Target, the YwpF-like protein from Bacillales: MKTFKLISLQVVEEDGLKEIALDDGLIINKEDEYSNWLIEAYTDKSYTRYFSDALDQQKELVVQAVITKKENDPAAFVTRVSSIKELENHISVLLEGSLKRTKSDYAELLLDSLLQSGMEGDVLLNEFKTKMKSKPGLAAVKK

Starting antibody Fv, with heavy (HC) and light (LC) chains each numbered sequentially: VH: QVQLQESGPGLVKPSETLSLTCTVSGFSVGSAYSHWVRQAPGKGLEWLGVILLIGIPVYNTPFTSRLTISVDTSKNQFSLKLSSVTAADTAVYYCARADFWVIDHWGQGTLVTVSS VL: EIVLTQSPDFQSVTPKEKVTITCRASQSVGFQLHWYQQKPDQSPKLLIKHATELHSGIPSRFSGSGSGTDFTLTINSLEAEDAATYYCQQNRWLSDTFGQGTKLEIK

In silico complex, binder last:
Amino acid sequence: MKTFKLISLQVVEEDGLKEIALDDGLIINKEDEYSNWLIEAYTDKSYTRYFSDALDQQKELVVQAVITKKENDPAAFVTRVSSIKELENHISVLLEGSLKRTKSDYAELLLDSLLQSGMEGDVLLNEFKTKMKSKPGLAAVKK
Amino acid sequence: QVQLQESGPGLVKPSETLSLTCTVSGFSVGSAYSHWVRQAPGKGLEWLGVILLIGIPVYNTPFTSRLTISVDTSKNQFSLKLSSVTAADTAVYYCARADFWVIDHWGQGTLVTVSS
Amino acid sequence: EIVLTQSPDFQSVTPKEKVTITCRASQSVGFQLHWYQQKPDQSPKLLIKHATELHSGIPSRFSGSGSGTDFTLTINSLEAEDAATYYCQQNRWLSDTFGQGTKLEIK
Repeated sequence: MKTFKLISLQVVEEDGLKEIALDDGLIINKEDEYSNWLIEAYTDKSYTRYFSDALDQQKELVVQAVITKKENDPAAFVTRVSSIKELENHISVLLEGSLKRTKSDYAELLLDSLLQSGMEGDVLLNEFKTKMKSKPGLAAVKK
Repeated sequence: QVQLQESGPGLVKPSETLSLTCTVSGFSVGSAYSHWVRQAPGKGLEWLGVILLIGIPVYNTPFTSRLTISVDTSKNQFSLKLSSVTAADTAVYYCARADFWVIDHWGQGTLVTVSS
Repeated sequence: EIVLTQSPDFQSVTPKEKVTITCRASQSVGFQLHWYQQKPDQSPKLLIKHATELHSGIPSRFSGSGSGTDFTLTINSLEAEDAATYYCQQNRWLSDTFGQGTKLEIK
């Protein structure tokens, strides 16, 4: 089991990313046979309705989380709200889920796309480097 | 294999501090919510408090001034201190684990009697 | 503060009967209502989580229903071993609360 500081959390929505303003947070890789991850988000009470609706509807939430350091790449998780605890001025939201397939899948898809377009040599390398930084949409990320 | 075991003195004098320790095995105390619940003889269950994964304790309102719950991850233990006890605090004390806010494993319980 | 009121407080029942226990919350808890069984001199045991989800290892004769403020635990075809006290519990609001308990005895 490994515990990490949750630096930022965003929910992937149809028209963009919804930032969740965290007062505190943790993310835990349980390293169990089911590869479960737990996210505890400690937020202002204003998020109560948003997460309560998601819990009551048993809605799947795809989230992006920056873990440990703010300069780290975001990781994506497929989650559900497991529970909400309402406190005096805050809520604690527990999300349960799994890590969405990551950069290795994206990098392979990107490389394959560039090769199919006929790129070779220095042109291929430069375009691959550029797009690995910008990470334009491919079908693997939108899942 | 998940197990919780309460330990501590079975007798405490009025006005003193009740102190209990829960030793856990089969999971890390830092990976789950750690609860304390008590049951007065012949009575129902009374929730005392929990520690969130982020380390913030949440106490049942009547106990906020007297109760401290803490975690020792190096020993895989969590503890309860209840100050200024009276006879009304005589109960079986349970430690419990919640994986997703739902208590799914309980200790065996330990009776603490508050008496002169 | 949220109060959970169970009914009945006590029931004497015959094996093989269907038994129904209710729990009413003073305000909505959504689906965050759970059921526990406690046999004499034993720790509580989780039966039903999130109002309707049977916990692993619990016999299928137990079921739960309801949402919001009104919840029911049902035991279809009661067994002698089901003699116990049953508690509902909510964990949506601060001060998690238990109902007062329902004691089932076998005739």

All structures and binding effects here are model predictions, and experiments might show otherwise.

HC I54->T, in CDR-H2, was a predicted loss against the starting design, which remained the baseline. The isoleucine had rested against target G25, E40 and Y42, with a backbone hydrogen bond to E40. The mutant could not be placed reliably on the target, but the shorter, more polar threonine probably covered this patch less well.

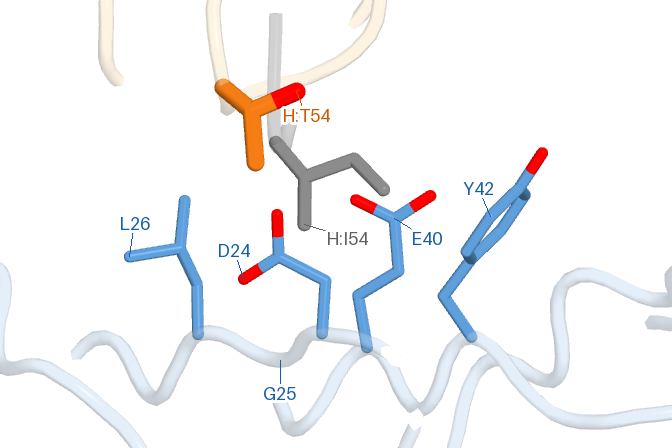
HC I54->T overlaid on the earlier pose near target G25, E40 and Y42, with the old side chain gray, the new one orange and target residues blue. Each close-up shows one of several predicted models, with close polar atoms joined by dashes; some don't hold up in repeat predictions, and the text doesn't count them.

HC L52->Y, in the same loop, was computed to be unfavorable and was dropped. Leucine had only grazed target E40, L87 and S92, so there was little direct contact to lose. The tyrosine mutant had no trustworthy binding geometry, leaving crowding by the larger ring as a tentative explanation.

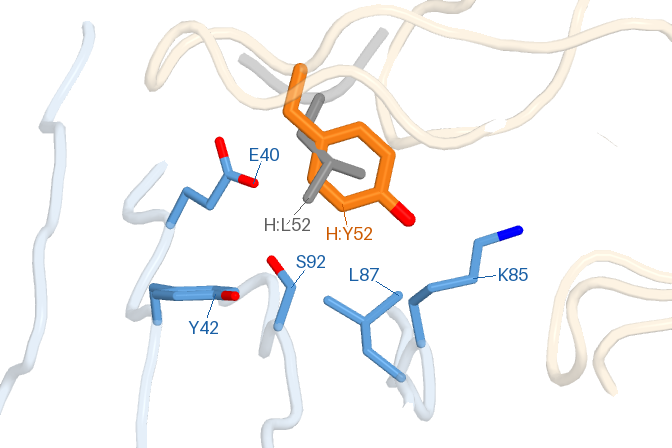
HC L52->Y beside target E40, L87 and S92.

LC L94->S, in CDR-L3, gave a predicted gain and became the baseline. Leucine had shared a backbone-to-backbone hydrogen bond with target E86. Serine packed against that residue instead, while neighboring LC W93 lost its packing there. These contacts did not explain the gain, though a small side chain may have suited the charged surroundings better.

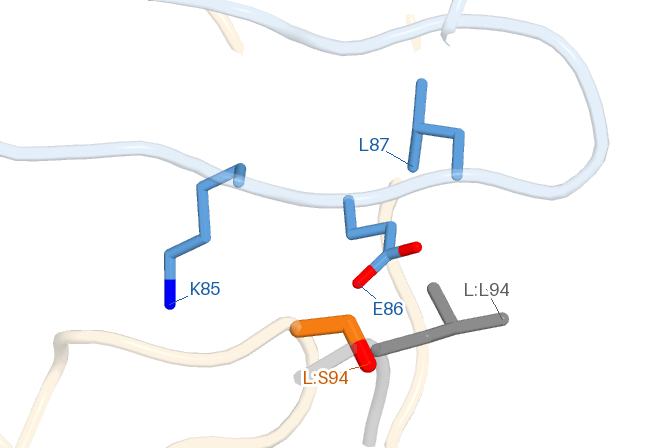
LC L94->S with target K85, E86 and L87.

HC V58->A left predicted binding about the same, and the baseline kept valine. This CDR-H2 side chain had leaned on target L87, which alanine scarcely reached. The hydrophobic contact therefore seemed to contribute little.

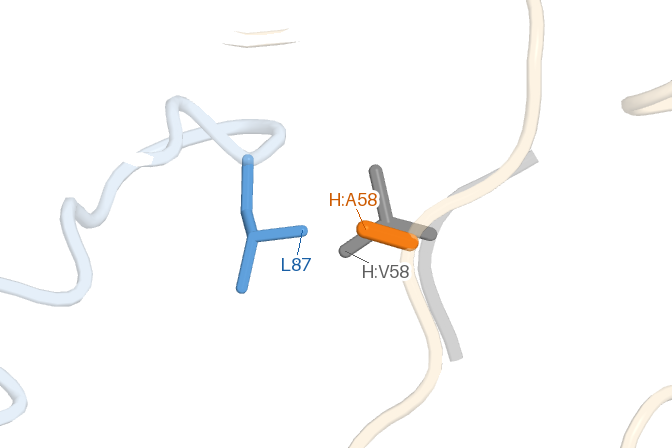
HC V58->A next to target L87.

HC I54->T, now made on the baseline carrying LC S94, produced a large predicted loss and was discarded. Here isoleucine had packed against target E40 and Y42 and retained its backbone hydrogen bond to E40. The mutant's placement was again uncertain. Losses in both backgrounds suggested that the nonpolar bulk of isoleucine mattered beside the target's tyrosine ring.

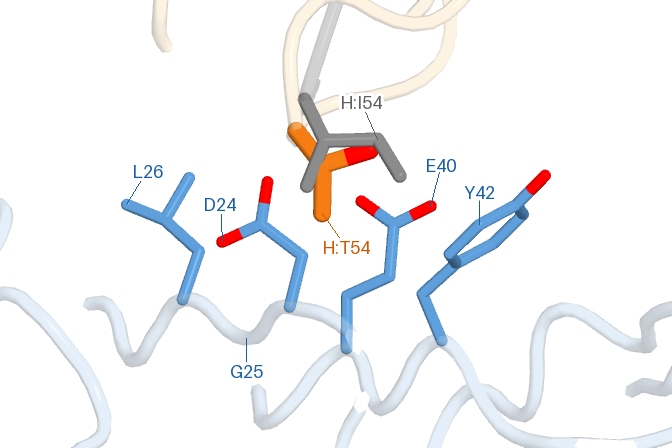
HC I54->T near target G25, E40 and Y42.

HC W101->D, in CDR-H3, was computed to be strongly favorable and was carried forward. Tryptophan had covered target S83, K85 and L94, whereas aspartate touched only S83. Elsewhere, LC R92 gained a hydrogen bond to target S52, and LC W93 regained its packing on target E86. Removing the bulky ring may have let the light chain settle more closely. A negative charge may also have suited the nearby target K85, although the new aspartate formed no salt bridge.

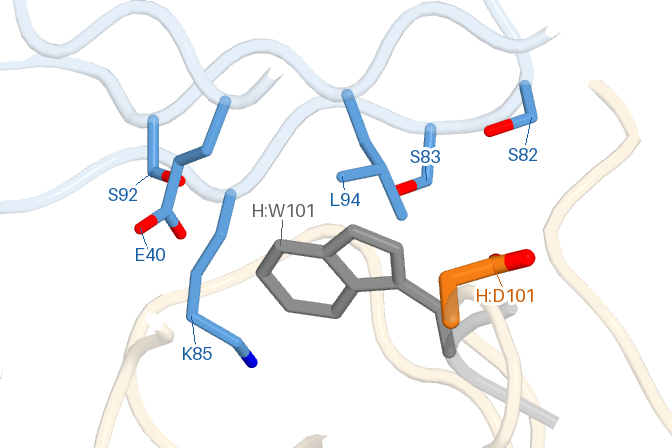
HC W101->D among target S83, K85 and L94.

LC H50->Y, in CDR-L2, was neutral in the prediction and was not kept. Histidine had brushed target S82, and tyrosine made similarly faint contact with target E96. Neither ring engaged the surface much, consistent with a position on the rim of the interface.

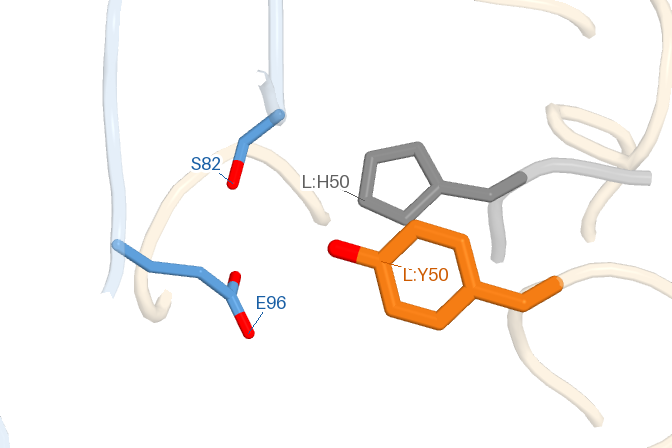
LC H50->Y with target S82 and E96.

HC D101->Y brought a predicted loss, so aspartate stayed. Where aspartate had met only target S83, tyrosine packed against S83, K85 and L94 and hydrogen-bonded to S92. HC L53 also reached target L26, and LC N91 added a backbone hydrogen bond to target K85. The richer contacts did not account for the result. With both tryptophan and tyrosine trailing aspartate, the site appeared to prefer small size, negative charge or both.

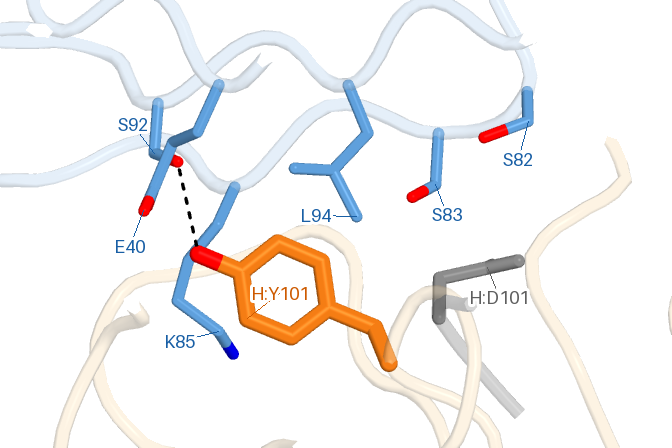
HC D101->Y beside target S83, K85, S92 and L94.

HC Y33->D, in CDR-H1, was computed to be unfavorable and left the baseline unchanged. Tyrosine had hydrogen-bonded to target E40 and lain against E40 and L94. Aspartate held no stable contact, and a new backbone hydrogen bond from LC S94 to target K85 did not compensate. The short acidic side chain probably lacked the reach of the ring and may have been repelled by the glutamate.

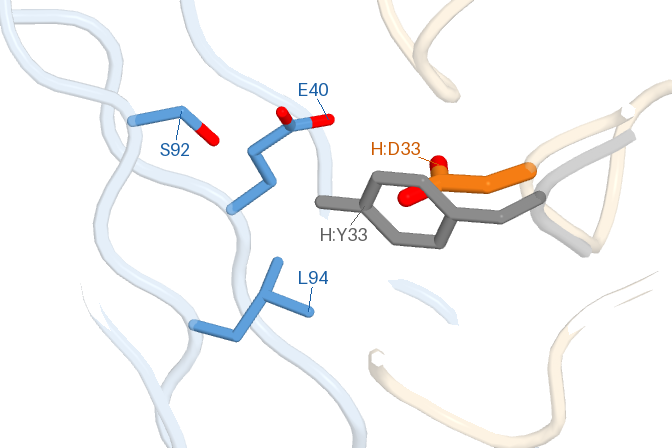
HC Y33->D near target E40, S92 and L94.

With LC R92->Y, in CDR-L3, came a large predicted loss, and arginine was retained. It had hydrogen-bonded to target S52, packed against I84, and held E86 through both a salt bridge and a backbone-to-backbone hydrogen bond. Tyrosine instead lay against target L55 and D56, hydrogen-bonding to the latter. New contacts formed with target S82 and S92, but HC I54 lost its packing on target E40, and HC D101 and LC Q32 lost theirs on target S83. Losing the charge pair plausibly unsettled the wider interface.

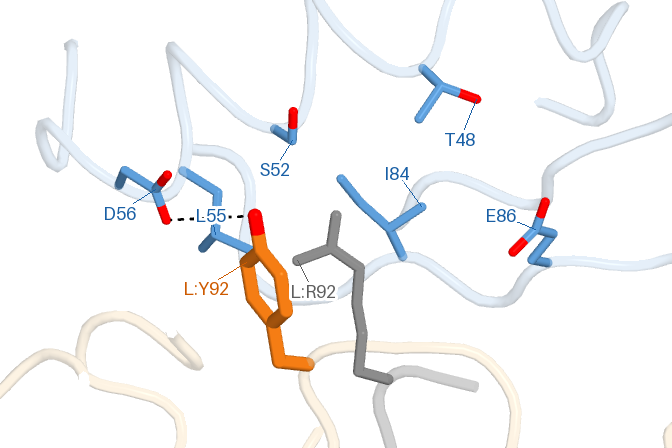
LC R92->Y among target S52, L55, D56, I84 and E86.

LC F31->R, in CDR-L1, was computed to be favorable and joined the baseline. Phenylalanine had sat against target D56, while arginine only skimmed target Q58. LC N91 gained a backbone hydrogen bond to target K85. The benefit may have been indirect, or may have come from replacing a hydrophobic ring at a polar edge, since the arginine made no salt bridge.

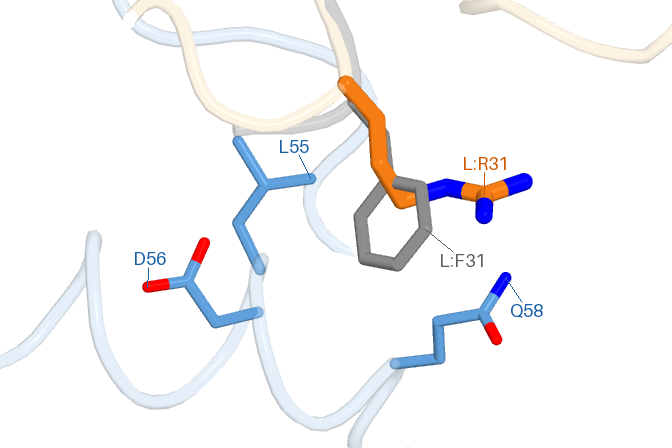
LC F31->R with target L55, D56 and Q58.

LC S94->A made no appreciable difference to predicted binding, and serine stayed. In this background both residues formed a backbone-to-backbone hydrogen bond with target E86, while packing moved from target L87 to K85. The serine hydroxyl thus looked dispensable, which fitted the idea that small size was what mattered here.

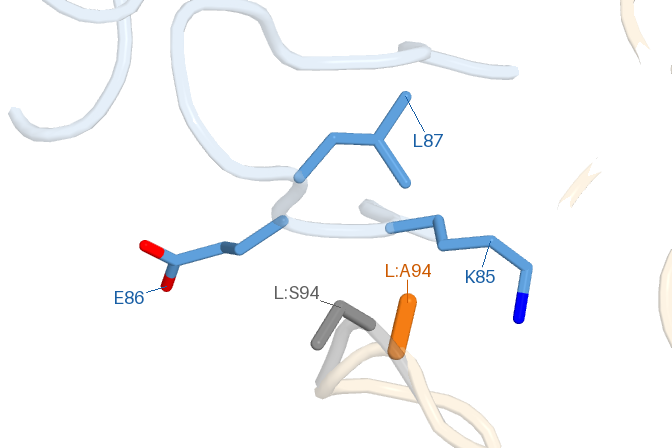
LC S94->A beside target K85, E86 and L87.

LC N91->Y, also in CDR-L3, registered as a predicted loss and was set aside. Tyrosine preserved the backbone hydrogen bond to target K85 and added packing on S83 and K85. HC V58 also gained contact with target K85, and HC F100 with target L94. Nothing in these additions explained the loss, although fitting a large ring here may have carried a cost.

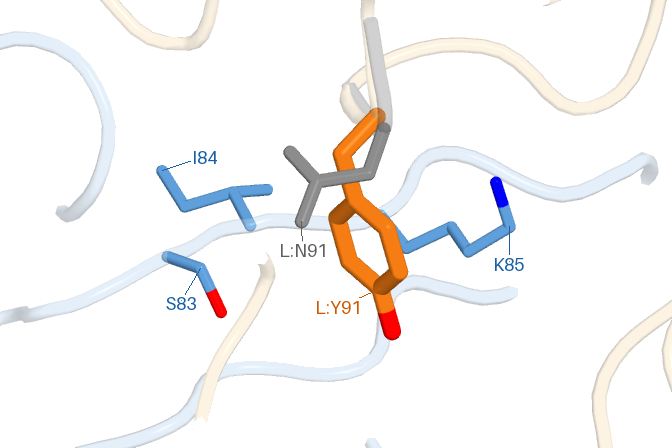
LC N91->Y near target S83, I84 and K85.

HC L52->F was computed to be strongly unfavorable, so leucine remained. In this baseline it had packed against target Y42, whereas phenylalanine met target K85 and S92. Together with the earlier tyrosine mutant, this suggested that a rigid aromatic ring fitted the space less well than a branched aliphatic side chain, with or without a hydroxyl.

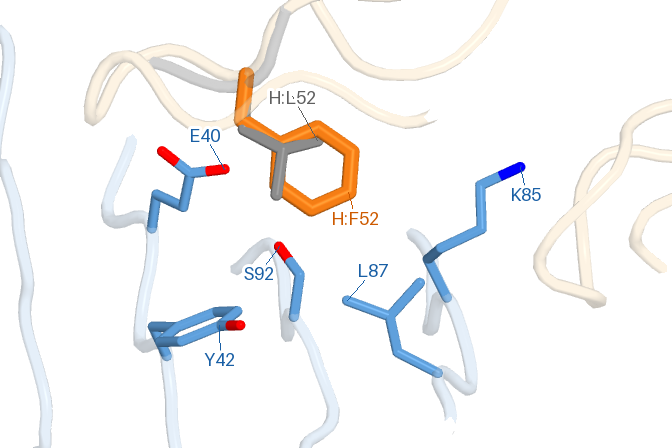
HC L52->F among target Y42, K85 and S92.

For LC R92->W the predicted loss was large, and the mutation was rejected. Arginine's hydrogen bond to target S52 and its salt bridge and backbone pairing with E86 all disappeared. Tryptophan lay against target L55 and D56, and its backbone paired with target I84 instead. Some contacts appeared elsewhere, including LC W93 on target T48, but HC L52 left target Y42, and HC D101 and LC Q32 left target S83. As with tyrosine, aromatic packing apparently could not replace the charged anchor.

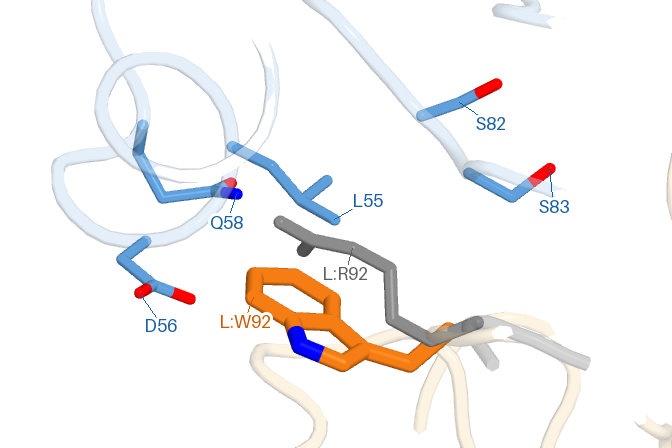
LC R92->W near target L55, D56 and S83, with the old binder overlaid on the new pose.

LC W93->Y was predicted to bind about as well as the baseline and was not adopted. Tyrosine kept the packing against target E86 but lacked the backbone hydrogen bond to target K85 seen with tryptophan. Either ring seemed adequate at this CDR-L3 position.

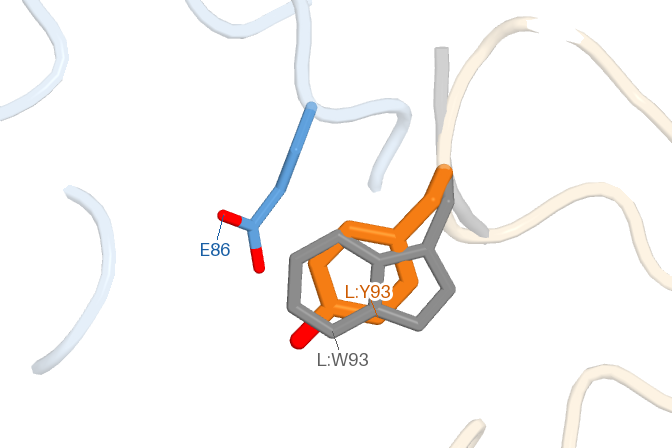
LC W93->Y next to target E86.

The best design overall combined LC L94->S, HC W101->D and LC F31->R. It showed a large predicted gain over the start, and its interface was modelled with confidence.

Final sequence: VH: QVQLQESGPGLVKPSETLSLTCTVSGFSVGSAYSHWVRQAPGKGLEWLGVILLIGIPVYNTPFTSRLTISVDTSKNQFSLKLSSVTAADTAVYYCARADFDVIDHWGQGTLVTVSS VL: EIVLTQSPDFQSVTPKEKVTITCRASQSVGRQLHWYQQKPDQSPKLLIKHATELHSGIPSRFSGSGSGTDFTLTINSLEAEDAATYYCQQNRWSSDTFGQGTKLEIK

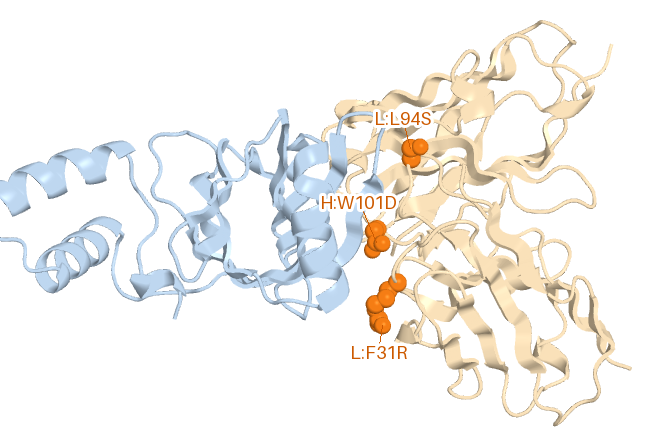
The final complex, with the target pale blue, the binder pale orange and the side chains changed by LC L94->S, HC W101->D and LC F31->R as orange spheres.

The predictions favored a binder that gripped two regions of the target's strands. Around target E40 and Y42, they preferred tyrosine at HC 33, for its reach and hydrogen bond, and branched hydrophobic residues at HC 52 and HC 54. Along target S83 to E86, they preferred arginine at LC 92, which joined a salt bridge to E86 with a hydrogen bond to the helix residue S52. HC L53 and HC F100 supplied further packing, and salt bridges linked HC D99 to target K30 and LC D96 to target K85, though no mutant tested these.

Around those anchors, the predictions favored a small acidic residue at HC 101, serine or alanine at LC 94, and arginine over phenylalanine at LC 31. HC 58, LC 50 and LC 93 tolerated the replacements tried. The predictions disfavored threonine at HC 54, aspartate at HC 33, and aromatic rings at HC 52, HC 101, LC 91 and LC 92, even where a ring added contacts.